The target was a PqqD family chaperone from Chloroflexota, a protein involved in lasso peptide biosynthesis. The site on it comprised an exposed strand and the helical surface alongside.

The target sequence was: MITLKSSVVYNSQHVVATEVDQDVVILNSQSGKYFGLDEVGARVWELVQTPQRVEDIVETIYNEYDVDKQQCQEDLTLLLEQLQESGLVQVL

The binder, a nanobody, started as: QVQLQESGGGLVQAGGSLRLSCAASGSTVSKNPVTWYRQAPGKQREWVATMYPYGLMEYASSVEGRFTLSRDNAKNTVYLQMNSLKPEDTAVYYCNLRVGEEDYWGQGTQVTVSS

A model of the two together, with the target as the first chain:
């Protein structure tokens, strides 16, 4: 379970990603699966290229996008959990 | 009641494109995973792609680079853009909406790709 106090980073061992316009296309080389991320997800992906505390990701997205902070926390936590389940990020 | 309606199928030559739509009512595509499956005659149903809530999209290796998901929340609709179509993409395409532990299915739309 990912919380605001969790730290996350992408799985550099098995993930290859490229940016296409505003989106990110990702290969998990271990599973052979391909993934896409939309604009906000692509920004989150950029942030997790280095270790990040979840609350810092939330602050960054909140400051860069016109969103409600509570909703942003909930959505980003769920996104990060989905990225972890897909093998794209890890919790430190 | 949750209902799904697929549309956009048809007959197309190899190399062509089609866009499938999965329109939902009774629940939302923005908060629930929407999955495309396909089934050719005499074959098992094959997972194609999933649009997760929160902006993540996942694709089967067989369709990588050729199929793209998108979503229009105002129309409560998920789209599957299919480019560079091949005869082996011929199948009935079904969308699925998973709400909690319940799966809801559309009736399917036929895609036929001729050489």
């Amino acid at each position: 379970m990912i919380t605001l106090k969790s730290s996350v980073v992408y799985n550099s061992q098995h993930v290859v990603a490229t940016e296409v316009d505003q989106d990110v296309v990702i290969l998990n080389s271990q599973s052979g699966k391909y993934f896409g991320l939309d604009e906000v997800g692509a920004r989150v992906w950029e942030l997790v290229q280095t270790p990040q505390r979840v609350e810092d990701i939330v602050e960054t997205i909140y400051n860069e996008y016109d969103v409600d902070k509570q909703q942003c926390q909930e959505d980003l936590t769920l996104l990060l959990e989905q990225l972890q389940e897909s093998g794209l990020v890890q919790v430190l | 009641q949750v209902q799904l309606q697929e549309s956009g199928g048809g007959l197309v030559q190899a190399g062509g494109s089609l866009r499938l739509s999965c329109a939902a009512s009774g629940s939302t595509v923005s908060k629930n995973p929407v999955t495309w499956y396909r089934q050719a005659p005499g074959k098992q149903r094959e997972w194609v792609a999933t649009m997760y809530p929160y902006g993540l999209m996942e694709y089967a290796s067989s369709v990588e680079g050729r199929f793209t998901l998108s979503r229009d929340n105002a129309k409560n609709t998920v789209y599957l853009q299919m480019n560079s179509l091949k005869p082996e993409d011929t199948a009935v395409y079904y969308c699925n909406l998973r709400v909690g532990e319940e799966d809801y299915w559309g009736q399917g739309t036929q895609v036929t790709v001729s050489s």

Residues were numbered sequentially, without an antibody numbering scheme. Every structure and every effect on binding came from computer prediction, with nothing measured in a laboratory.

At the outset, the nanobody engaged the site mainly through CDR2. Its G55, M57 and Y59 made backbone hydrogen bonds to the target's D38, G36 and Y34, respectively, while its Y52 and Y54 leaned on a helix. Each mutant was compared with its parent, the best design up to that point.

The first mutant carried E58→F and Y59→M, and its predicted affinity fell far below the parent's. The binder's E58 had formed a salt bridge with the target's K33 and rested on F35, while Y59 lay against Y34. The mutant could not be placed with confidence. It had given up both a charge pair and an aromatic contact, and either might have mattered.

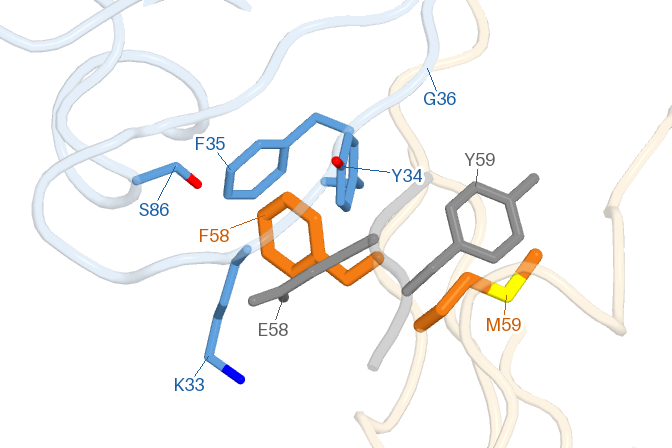
E58→F and Y59→M near the target's K33, Y34 and F35, with old side chains gray, new ones orange and target residues blue. Each close-up shows one of several predicted models, with close polar atoms joined by dashes; the text goes by what most predictions agree on, which may be fewer bonds.

The thing to know about G55→A was that it weakened the predicted interaction. The alanine kept the backbone hydrogen bond to the target's D38 and even added a contact with L79, so the contacts did not explain the decline. The parent stayed.

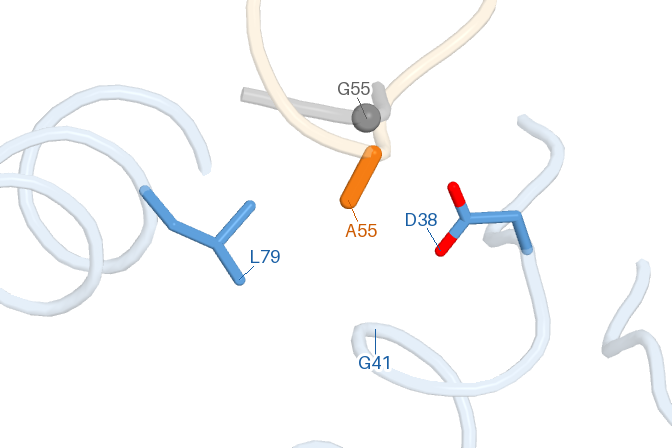
G55→A beside the target's D38, G41 and L79.

Introduced into the parent alone, E58→L greatly loosened modelled binding, and no reliable pose emerged. Leucine could in principle cover the target's F35, but could not pair with K33. That suggested the glutamate's charge was important.

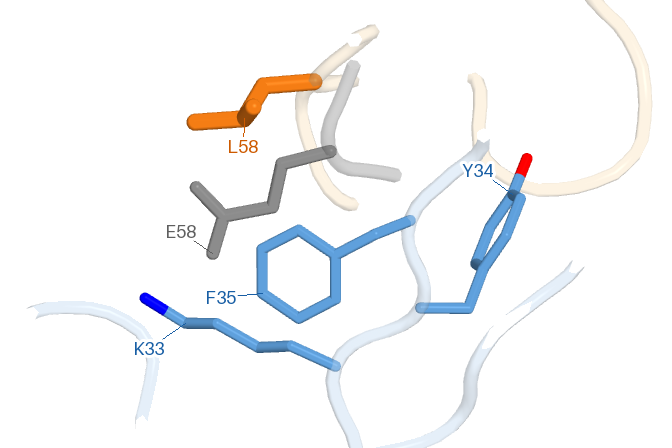
E58→L beside the target's K33, Y34 and F35.

The outcome of L56→Y, E58→D and Y59→I together was a large predicted loss of binding. The binder's L56 had sat between strand and helix, touching the target's F35, L37, Q82 and L83. Tyrosine brought a hydroxyl to this mostly oily patch, aspartate shortened the reach toward K33, and isoleucine removed the ring beside Y34. The pose was uncertain, and no one replacement could be blamed.

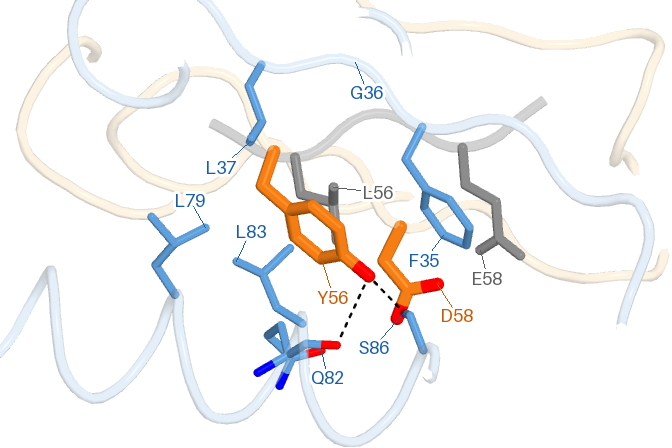
L56→Y and E58→D, with the target's F35, L37, Q82 and L83.

Under L56→K and Y59→L, expected affinity went down sharply. Again there was no dependable pose. Burying a lysine among the target's hydrophobic residues would probably be costly, although losing the ring against Y34 could also have contributed.

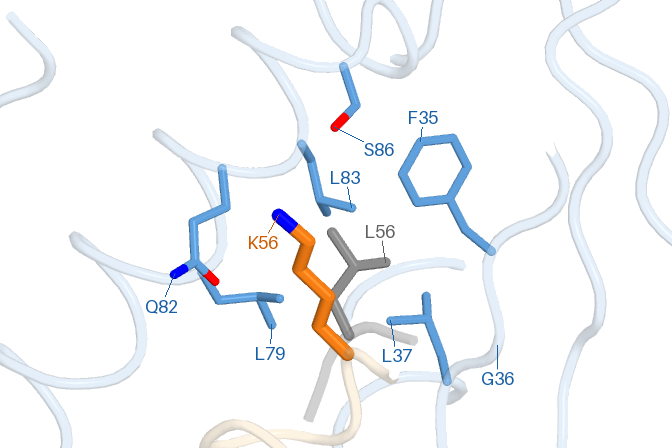
L56→K among the target's F35, L37, L79 and L83.

Bearing L56→H alone, the binder was predicted to bind much less strongly, with no trustworthy placement. Histidine's ring nitrogens need hydrogen-bond partners, which the side chains of the target's F35, L37 and L83 could not supply. Polarity was the likely problem.

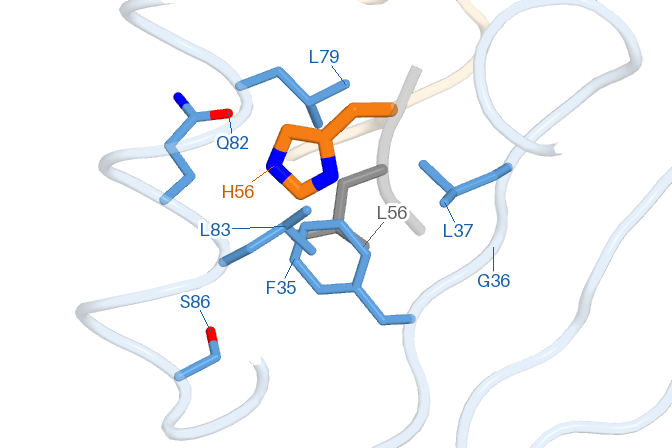
L56→H facing the target's F35, L37, Q82 and L83.

The next mutant combined G55→I and L56→S, and computed affinity decreased steeply. It put a branched side chain where glycine had bonded to the target's D38, and a small polar one where leucine had filled the hydrophobic patch. Either could have accounted for the unresolved pose.

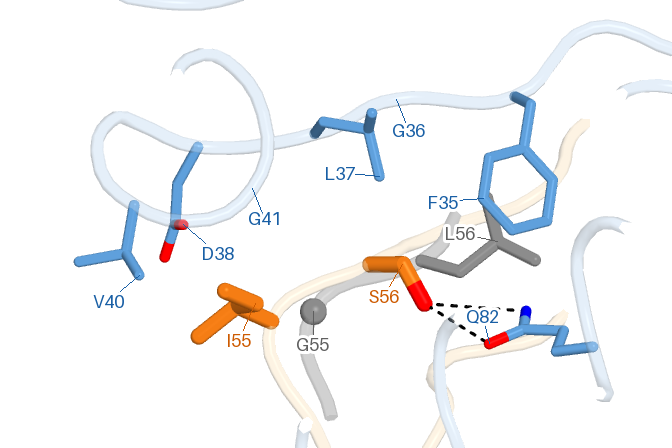
G55→I and L56→S near the target's F35, L37, D38 and G41.

As for L56→Q, it severely weakened the modelled interaction and left the pose in doubt. Glutamine is close to leucine in size but ends in an amide, which strengthened the inference that the target's F35, L37 and L83 preferred a nonpolar neighbour.

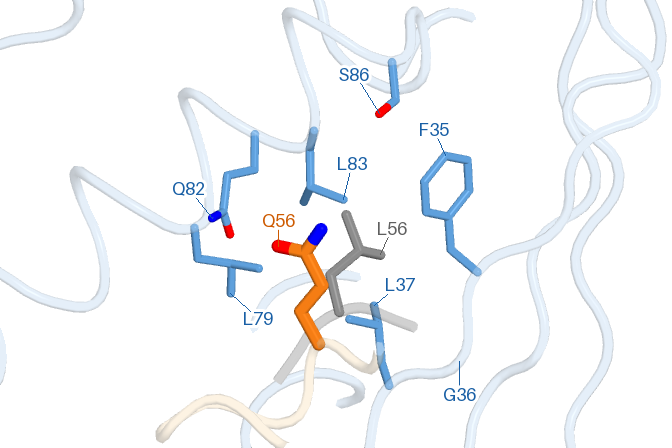
L56→Q facing the target's F35, L37, L79 and L83.

Built into the parent, G55→V loosened predicted binding considerably. No convincing complex formed in the model. Valine branches right next to the backbone, so it may have crowded the close approach needed for the hydrogen bond to the target's D38.

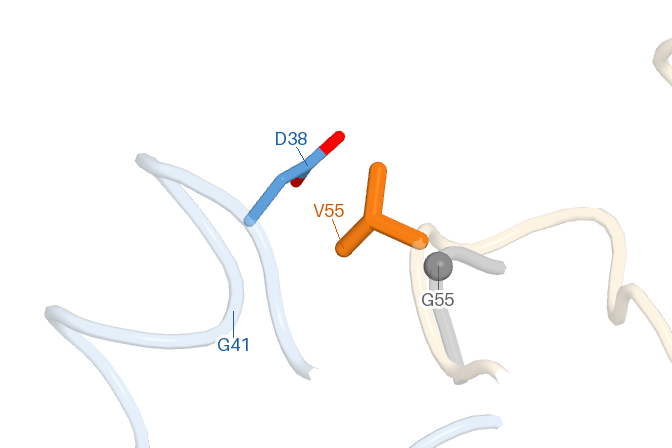
G55→V beside the target's D38 and G41.

The result of Y52→F with Y54→F was a predicted loss of binding, though a more moderate one. The binder's Y52 had touched the target's Q82, and Y54 had lain across D75, L78 and L79. Only two hydroxyls were removed, yet the pose became uncertain, and the earlier contacts offered no clear reason.

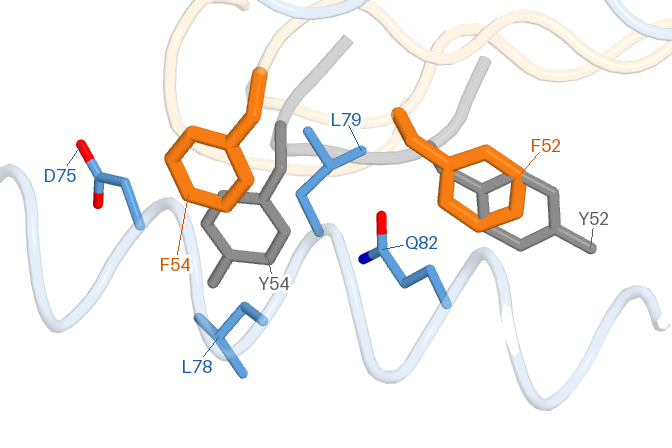
Y52→F and Y54→F along the target's D75, L78, L79 and Q82.

With L56→V and M57→F, expected affinity dropped a long way, and the binder found no settled position. Valine may have been too short to reach the target's L83. A rigid ring may also have fitted poorly where flexible methionine had covered G36 and L37. All this time, the starting design had remained the parent.

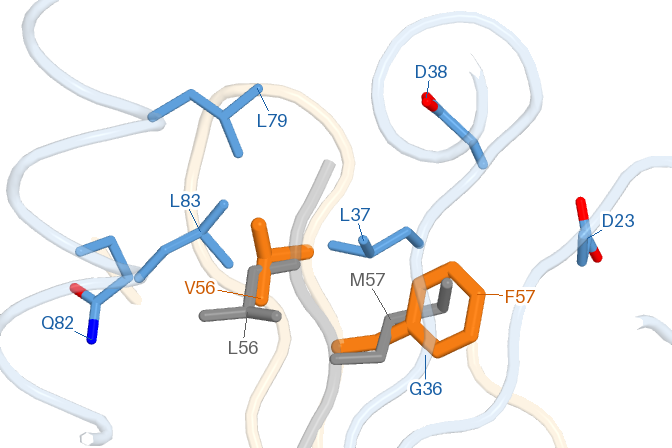
L56→V and M57→F near the target's G36, L37, D38 and L83.

Carrying Y54→F and L56→F, the binder was predicted to bind more strongly. F54 kept the target's D75 and L79 but traded L78 for V40 and L76. F56 kept all of leucine's partners and added L79. Elsewhere, the binder's Y59 gained a contact with F35, and its framework residue E64 lost one with Y34. Fuller hydrophobic packing was a plausible explanation, though the credit could not be divided. Both replacements passed into the new parent.

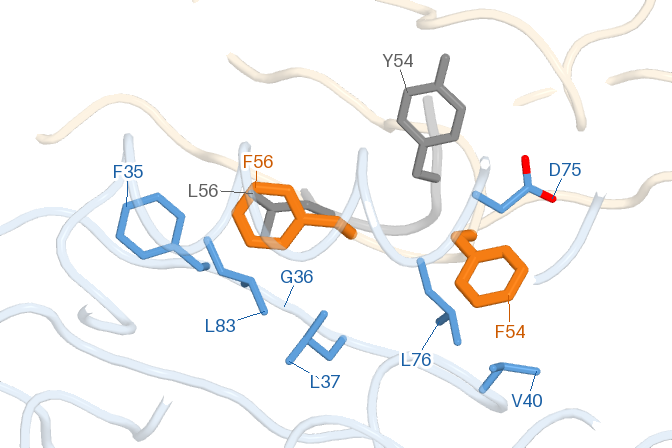
Y54→F and L56→F against the target's F35, L37, V40, L76 and L83.

Another mutant brought together G55→R, F56→L and Y59→S, and modelled affinity was far lower than in that parent. It had no credible pose. Arginine added bulk beside the target's D38, leucine offered less surface between strand and helix, and serine lacked the ring that had covered Y34 and F35. Any of these could have hurt.

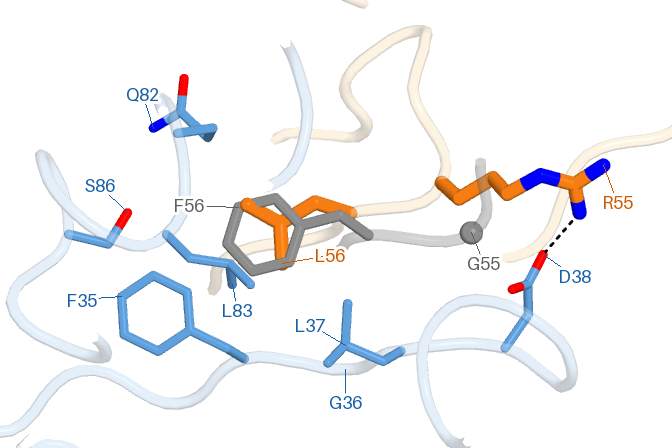
G55→R and F56→L near the target's F35, L37, D38 and L83.

What F56→W did was weaken the predicted interaction greatly. Tryptophan kept phenylalanine's partners and reached further, to the target's S86 and L88, but the binder's Y59 no longer rested against Y34. Perhaps the larger ring pushed the paired strands out of their best alignment. Touching more of the target was evidently not enough.

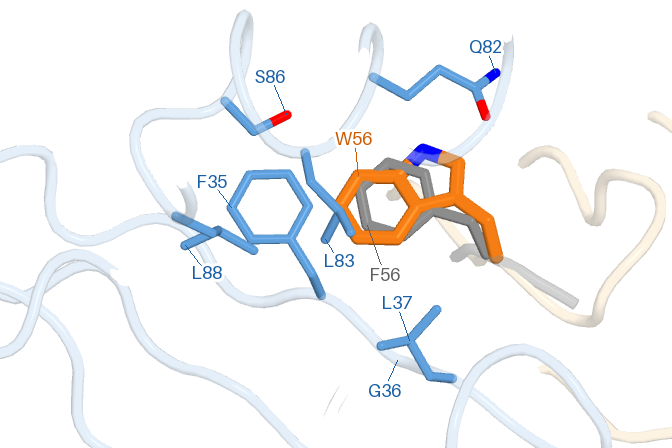
F56→W among the target's F35, L37, L83, S86 and L88.

Placed in the same parent, F54→P tightened computed binding by a wide margin. Proline gave up the target's V40 and L76, kept D75 and L79, and picked up L78. The neighbouring binder residue P53 gained a hydrogen bond from its backbone to the target's Q82, while M57 lost a contact with D38. Consecutive prolines may have held the loop in a shape that suited the helix. This mutant became the parent.

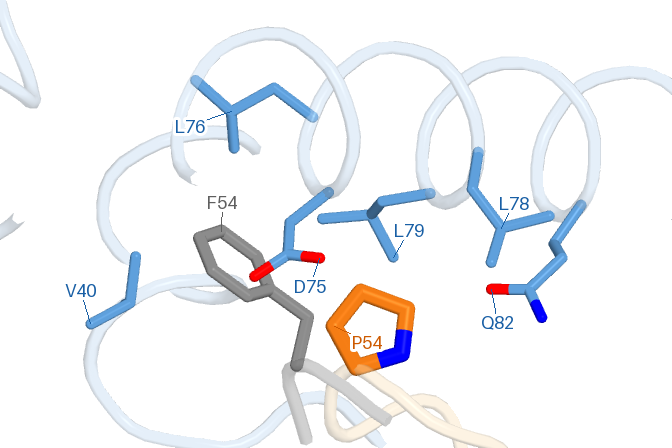
F54→P beside the target's D75, L78, L79 and Q82.

The outcome of T28→D, P54→F and G55→A was a predicted gain in binding. Position 28, in CDR1, made no steady target contact before or after. F54 again exchanged the target's L78 for V40 and L76, and A55 touched L79 while keeping the backbone bond to D38. The binder lost the P53 bond to Q82 and the F56 contact with L37.

That was surprising, since alanine had hurt in the starting design and proline had just beaten phenylalanine. Alanine may have fitted better between two phenylalanines, or D28 may have acted indirectly, but the contacts did not settle it. All three replacements were kept.

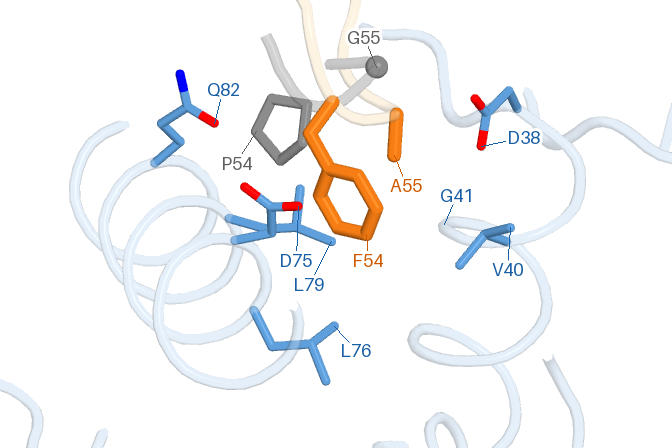
P54→F and G55→A against the target's D38, V40, L76 and L79.

That mutant was the best overall, with a confidently modelled interface and predicted binding far better than the start. Its net replacements were T28→D, Y54→F, G55→A and L56→F.

Its sequence was: QVQLQESGGGLVQAGGSLRLSCAASGSDVSKNPVTWYRQAPGKQREWVATMYPFAFMEYASSVEGRFTLSRDNAKNTVYLQMNSLKPEDTAVYYCNLRVGEEDYWGQGTQVTVSS

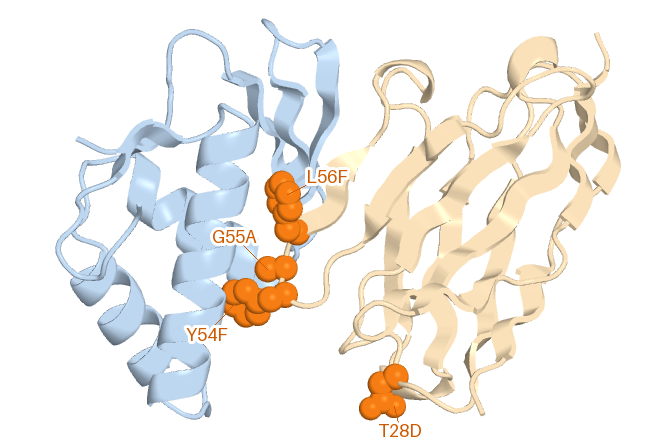
The final complex, with the target pale blue, the binder pale orange and side chains that differ from the start shown as orange spheres.

So what did this target want? The predictions favored an interface carried by binder positions 54 to 59, with backbone bonds to the target's Y34, G36 and D38. Position 54 did well with proline or phenylalanine against the helix. Position 55 needed to stay small, either glycine or, in the right company, alanine. Position 56 suited a nonpolar side chain, leucine or the final phenylalanine, against F35 and L83. Glutamate at 58 supplied the partner for K33. Methionine at 57 and tyrosine at 59 covered the strand, though neither was ever replaced alone. The things to avoid, in these models, were bulk at 55, polar groups or tryptophan at 56, and loss of the negative charge at 58.